The starting design was a nanobody (VHH) for which the models found no reliable resting place on its target, a nuclear transport factor 2 family protein from Jiangella. All structures and binding effects described here were computed, and none was measured.

Target sequence: MRQPEPVTVPDPATVDGGDPTAVAVAALTAAYSFDTAHDASSADAMDRAQTWLAAPYDSSAYDLDGLRQDVERDWERWSQHQAFASINGIEPHTTDVDTPDTATRAERRFYVRMTPIGRDAWNGPLVEHQWFAFLERASAGDPWRVVGLQTPLAHR

Starting nanobody: QVQLQESGGGLVQAGDSLRLSCAASGRIPKLYSMGWFRQAPGKEREFVAASVVFSQYADSVKGRFTISRNNAKNTVYLQMNSLKPEDTAVYYCVAATIYVVNSDPQPGNFDYWGQGTQVTVSS

Backbone model:
């Protein structure tokens, strides 16, 4: 009935920096917030995600620049449709072999499915990524920051 | 397997407040998203509020409704202030095992639905 909508970029003031999962989900939500109707380039989503990252998004710690480059290659086509990235949610993934949290280190796994949706009748193909997020903080009580983001399907 | 049970609905006057509660029971998976939809007679279900890693609200309720949750009890609450006759509806508790980050969440984004609780606001 209703058409899909862009993701809501989290307000940093509302994200619980003491929760490493909240920080990781906020970073990924922002990184996928591509919207050619309002963004000048694929970099604008990365700038929005930067708040939760410990280093520049294009450093080797993050496969985010690969995601950005994949979208940038199609930016003109997306722009012709005023397209945005639509996510069906961020699916957490846990296993028996997950590394337990420490006071200063955390790891999280997510599955993200994204479809480019035009503001016309156009839809791009579904893209699926599995993300491994690595988070650190200087000590208990400090806010968490994403220190690594890896996806097996990243293009460099 | 998971059961969602709403409570706190009722008949009130315009301008009154109500607080809805929803508790999960049974074999409860990790519920990464919990929230509320409502359905007035003859209308489609519409999004009201969700608690994910941040709170989201429908425009029609912003500033009047507040969602909160107690993760240890798998319980979500909806504080409804300044109620209006147009808020009259059956209110459904919803939950999902993913983070629903859509700006306009849809019924299909949620795996689990409560039975609903009637809220009636008379003028």

Residues are numbered sequentially along each chain, not by an antibody scheme, and every mutation is in the nanobody.

The first variant combined T97R and D104N in CDR3, where neither original residue had a dependable partner. It ranked better than the start and became the running best. The nanobody now had a defined pose, with R97 grazing target P92 and N104 resting against target E5 in the N-terminal loop. Removing a negative charge beside that glutamate may have relieved repulsion, although the two mutations were not tested apart.

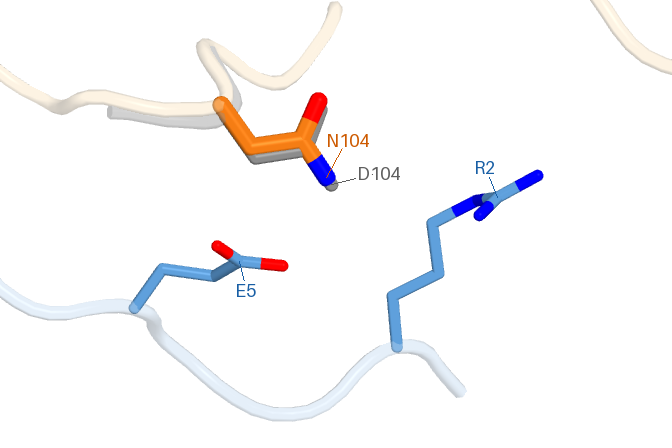
D104N beside target R2 and E5, with the old side chain in gray, the new one in orange and target residues in blue. The close-ups each come from a single predicted structure, whose polar contacts are dashed; the description keeps to bonds found in a majority of the models.

Next came Y32P in CDR1 and Y99E in CDR3. Y32 had leaned on target P92. Y99 had covered a largely nonpolar patch of the target, made of helix residues T21 and V25 and strand residues I90, P92 and F110, while its backbone hydrogen-bonded to that of I90. The pair was predicted to weaken binding severely and was dropped. No trustworthy pose remained. Burying a carboxylate in that patch would be costly, and proline could have distorted CDR1, so either might have been responsible.

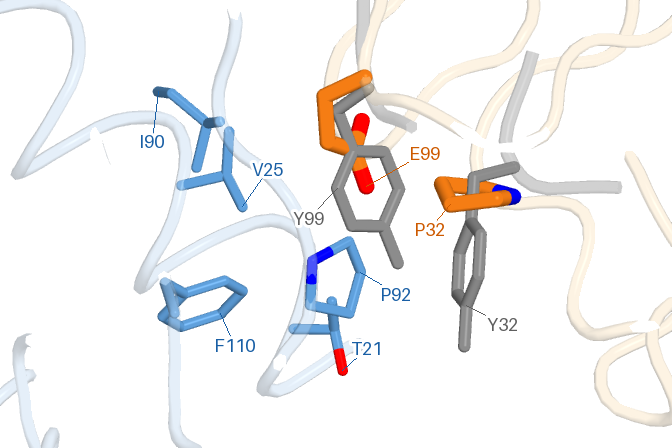
Y99E and Y32P with target T21, V25, I90, P92 and F110.

Q106D changed a CDR3 glutamine that lay against target R2. The modelled interaction got stronger, and the mutation was carried forward. D106 formed a salt bridge with the arginine, and because nothing else was mutated, this charge pairing was the likeliest source of the gain.

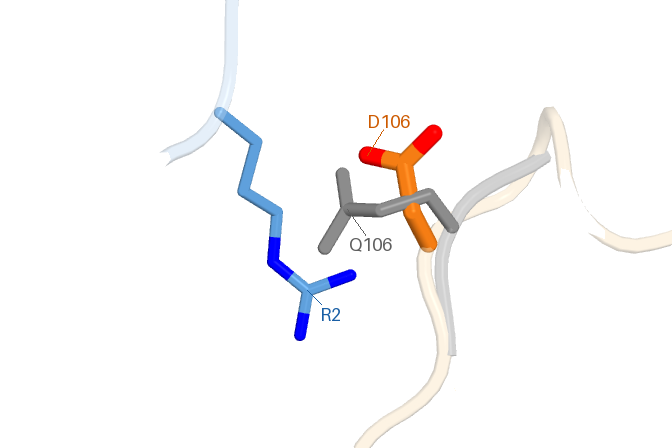
Q106D next to target R2.

The following variant paired V53I in CDR2 with D106Q. V53 had touched A22 and V25 on the target helix, and D106 had held the salt bridge to target R2. It underperformed the running best in silico and was set aside. The longer I53 reached target A26 as well, but Q106 merely lay against R2. Since this reversed the previous gain, the lost salt bridge probably outweighed anything the isoleucine added.

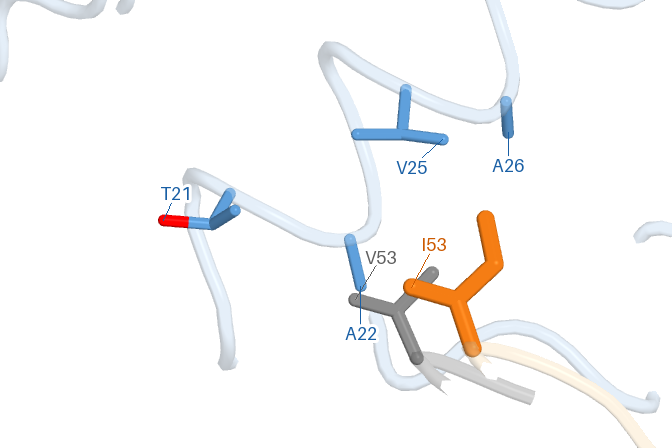
V53I with target helix residues T21, A22, V25 and A26.

I98F, N104D and D106T were then made together in CDR3. I98 had rested on target E91, N104 had hydrogen-bonded to target E5 and, through its backbone, to target R2, and D106 had paired with R2. The variant ranked far worse and was discarded. The models could no longer place the nanobody with confidence. Plausible causes included a bulky ring at 98, an acid returned to the vicinity of E5 and the missing charge at 106, and they could not be separated.

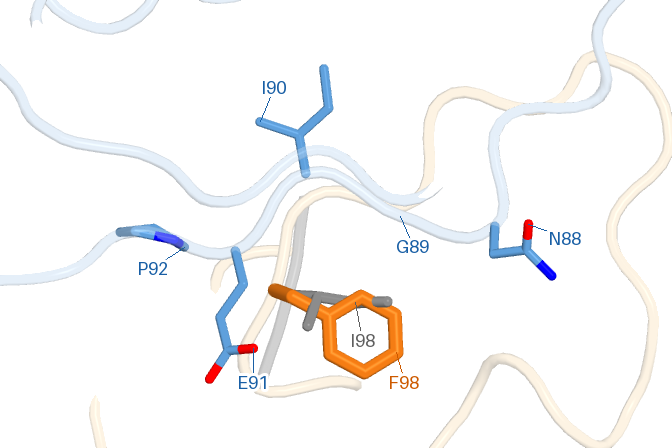
I98F alongside target N88, G89, I90, E91 and P92.

Y99N, on its own, replaced the ring that covered target T21, V25, I90, P92 and F110. It was predicted to diminish binding sharply, so the tyrosine stayed. The pose became uncertain again. Asparagine could in principle make the same backbone hydrogen bond to I90, which suggested that the large side chain filling the patch was what held the loop there. That would also account for the result with glutamate.

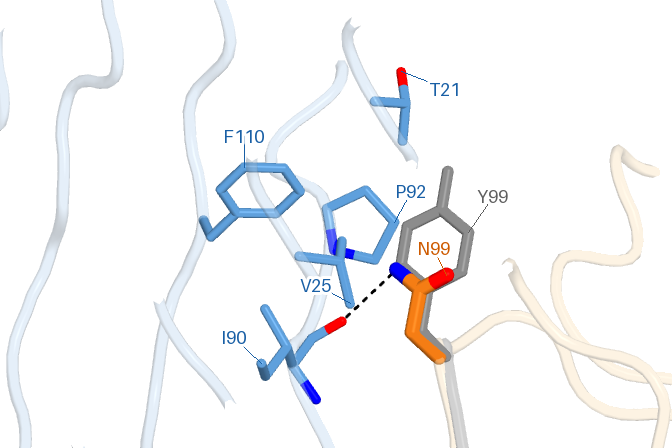
Y99N with target T21, V25, I90, P92 and F110.

Another variant carried N102F and P107L in CDR3. The N102 side chain had hydrogen-bonded to the backbone of target I87, while P107 had only brushed target R2. The modelled interaction got much weaker, and neither mutation was kept. No settled pose emerged. Phenylalanine cannot replace the amide's hydrogen bond, and losing the proline may have loosened the loop.

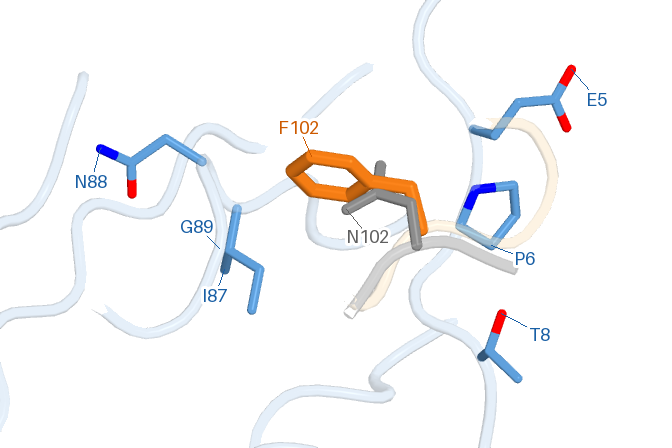
N102F among target E5, P6, T8, I87, N88 and G89.

V101L and N104Y enlarged two CDR3 side chains. V101 had nestled against target T29, I87 and I90, between helix and strand, and N104 had bonded to target R2 and E5. This variant badly underperformed in silico, leaving the running best unchanged. Its placement on the target was unreliable. Leucine may have been too long for the valine's niche, or tyrosine a poor substitute for the small amide beside E5.

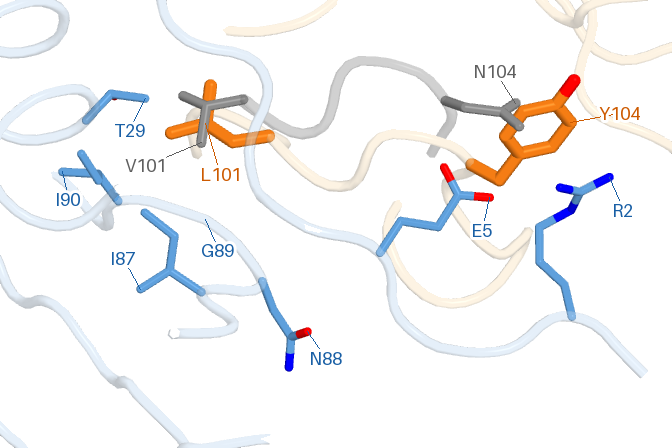
V101L and N104Y with target R2, E5, T29, I87, N88, G89 and I90.

S103Q and N109Q introduced glutamines into CDR3. S103 had hydrogen-bonded to target T8, and N109 had only skimmed target N88. The pair was predicted to boost binding and joined the running best. Q103 lay against T8, Q109 reached the backbone of N88 with a hydrogen bond, and the nanobody's F54 gained contact with target V25. Longer reach may have helped at either position.

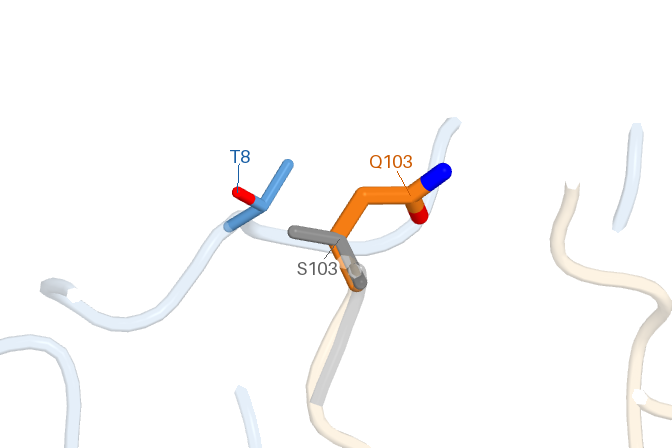
S103Q beside target T8.

The next variant combined Y99F with Q109A. Y99 had filled the patch between the target's helix and strands, and Q109 had just gained its bond to target N88. It ranked better and became the running best. F99 kept target T21, V25, I90 and P92 and the backbone bond to I90 but no longer touched F110, while A109 had no lasting partner. Elsewhere in the nanobody, F54 moved from target V25 to T8, Q56 hydrogen-bonded to T8, and V101 met target V7. Shedding the hydroxyl may have let the ring sit more comfortably in nonpolar surroundings, though the alanine could have contributed. The bond to N88 appeared dispensable.

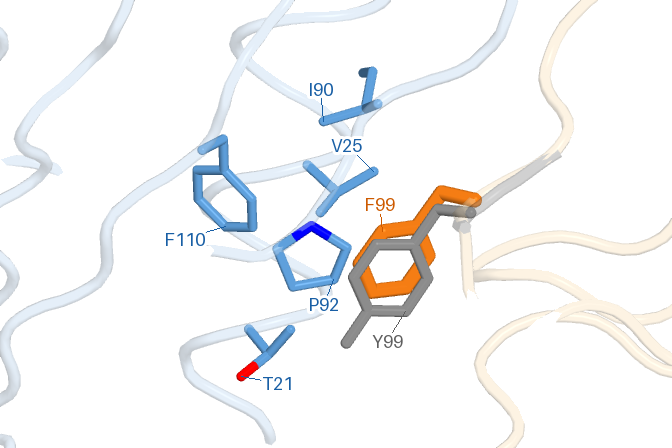
Y99F with target T21, V25, I90, P92 and F110.

F99Y and Q103S then restored two original residues. F99 had occupied the nonpolar patch, and Q103 had lain on target T8 while hydrogen-bonding to the backbone of target P6 and V7. The reversal was predicted to weaken binding greatly and was not adopted. Y99 regained target F110 and S103 bonded to T8, but the links from 103 to P6 and V7 disappeared. So did the contacts of the nanobody's F54 and Q56 with T8, and of its V101 with V7. A looser hold on the target's N-terminal loop was the likely cost, though it could not be assigned to either mutation.

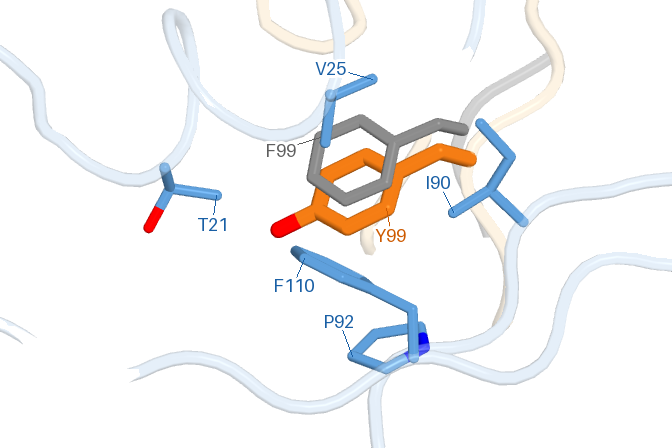
F99Y with target T21, V25, I90, P92 and F110.

Y32E, V53I and D106Q spanned all three CDRs. Y32 had touched target P92, V53 had touched target A22 and V25, and D106 by now made only glancing contact with target R2. The variant outperformed the running best in silico, and all three mutations were carried forward. E32 stayed against P92, I53 added target A26, and Q106 lay along R2 and hydrogen-bonded to its backbone. The nanobody's Q103 gained contact with target V7, while V101 lost it and changed its hydrogen bonding to target T8.

V53I and D106Q had ranked worse together earlier, but this time there was no salt bridge to give up, which may explain the difference. Y32E could also have mattered, although its unchanged contact offered no explanation.

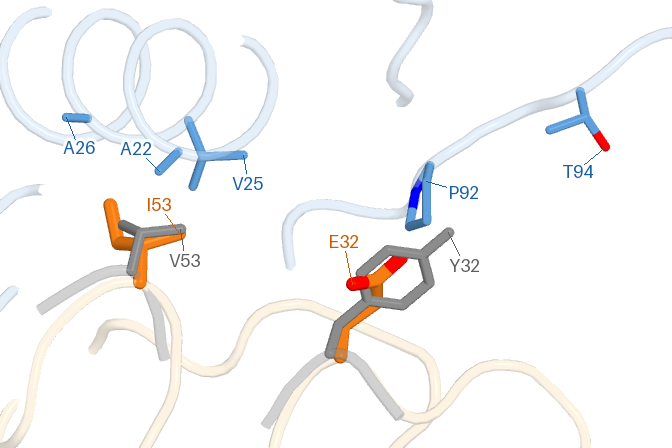
V53I and Y32E with target A22, V25, A26, P92 and T94.

N102R was tried alone. N102 had sat against target P6 and hydrogen-bonded to target S86 and the backbone of I87. The modelled interaction became far weaker, and asparagine was retained. R102 kept the bonds to S86 and I87, added one to target N88 and traded P6 for E5, while the nanobody's V101 regained target V7. These contacts did not explain so large a drop. One possibility was that a long, charged side chain fitted poorly between the target's loop and strand.

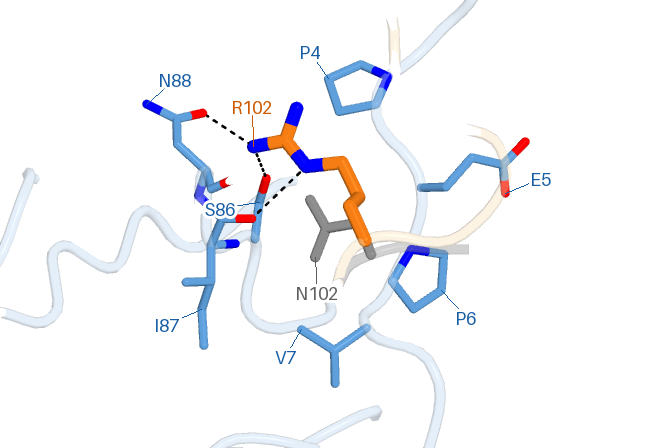
N102R among target P4, E5, P6, V7, S86, I87 and N88.

F99Y and Q103S were applied again, now to the updated running best. F99 had held its usual patch, and Q103 had touched target V7 and T8 and bonded to the backbone of P6 and V7. The variant ranked worse, by less than before, and was dropped. Y99 again reached target F110. S103 bonded to P6 but lost V7 and T8, and the nanobody's N104 gained contact with target R2. As before, reaching F110 seemed not to make up for reduced contact with the N-terminal loop.

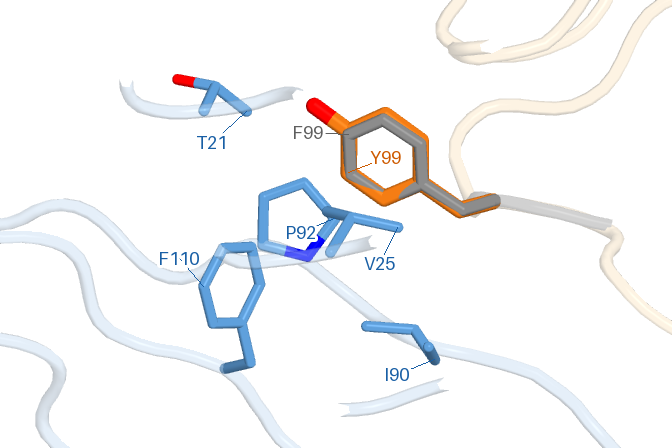
F99Y in the updated design, with target T21, V25, I90, P92 and F110.

A further variant combined E32Y, F99Y and N102S. E32 and F99 had both touched target P92, with F99 also covering T21, V25 and I90, and N102 had linked target P6, S86 and I87. It was predicted to diminish binding substantially and was not kept. Y32 still touched P92, but Y99 exchanged P92 for F110, and S102 had no steady partner. The nanobody's I53 lost target A26, and its Q56 and V101 lost their hydrogen bonds to target T8. Serine was probably too short to stand in for asparagine, although the tyrosines may have shared the blame.

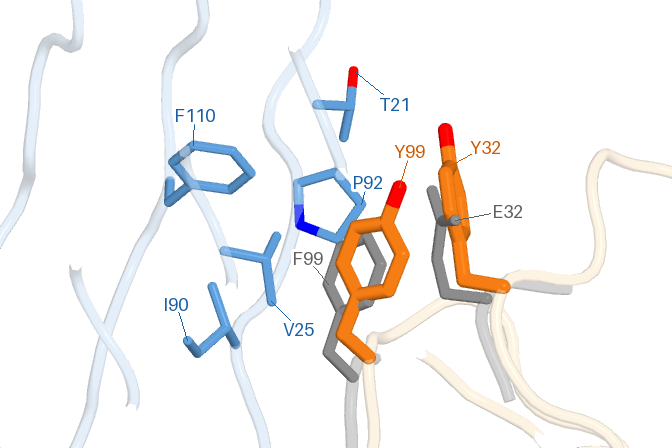
F99Y and E32Y with target T21, V25, I90, P92 and F110.

The best design overall was therefore the one produced by Y32E, V53I and D106Q. Relative to the start it carried Y32E, V53I, T97R, Y99F, S103Q, D104N and N109A, with position 106 back at its original glutamine. It ranked far better than the start and had a confidently predicted interface.

Final nanobody: QVQLQESGGGLVQAGDSLRLSCAASGRIPKLESMGWFRQAPGKEREFVAASVIFSQYADSVKGRFTISRNNAKNTVYLQMNSLKPEDTAVYYCVAARIFVVNQNPQPGAFDYWGQGTQVTVSS

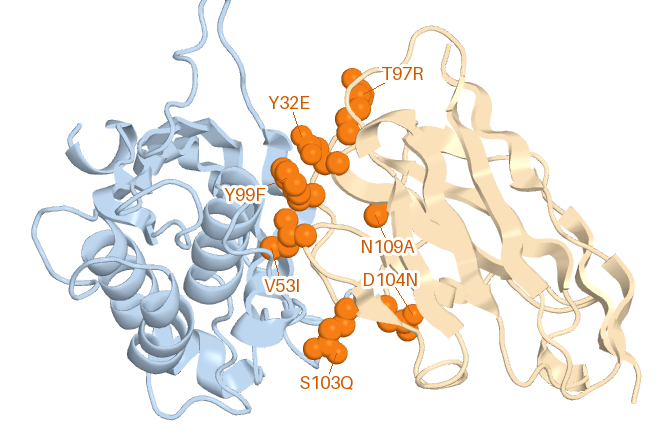
The whole final complex, with the target in pale blue, the nanobody in pale orange and side chains that differ from the start as orange spheres.

The predictions favored a binder whose CDR3 fills the target's nonpolar patch while holding its N-terminal loop. Position 99 needed an aromatic ring over target T21, V25, I90 and P92, with its backbone bonded to I90. Phenylalanine was preferred to tyrosine, though always in variants with other mutations. Valine at 101 suited the niche at target T29, I87 and I90, and asparagine at 102 suited the space between target P6, S86 and I87.

Along the target's N-terminal loop, the models favored neutral amides: Q103 at P6, V7 and T8, and N104 at E5. Position 106 could engage target R2 with aspartate when a salt bridge formed, or otherwise with glutamine. CDR2 added support through I53 on the target helix, F54 on target T8 and P10, and Q56 on T8.

The clearest things to avoid, on these predictions, were a small polar residue at 99 and arginine at 102. Acids at 99 or 104, phenylalanine or serine at 102, bulkier residues at 98, 101 or 104, proline at 32 and loss of P107 also appeared in variants that ranked far worse, but only alongside other mutations, so those warnings are less certain.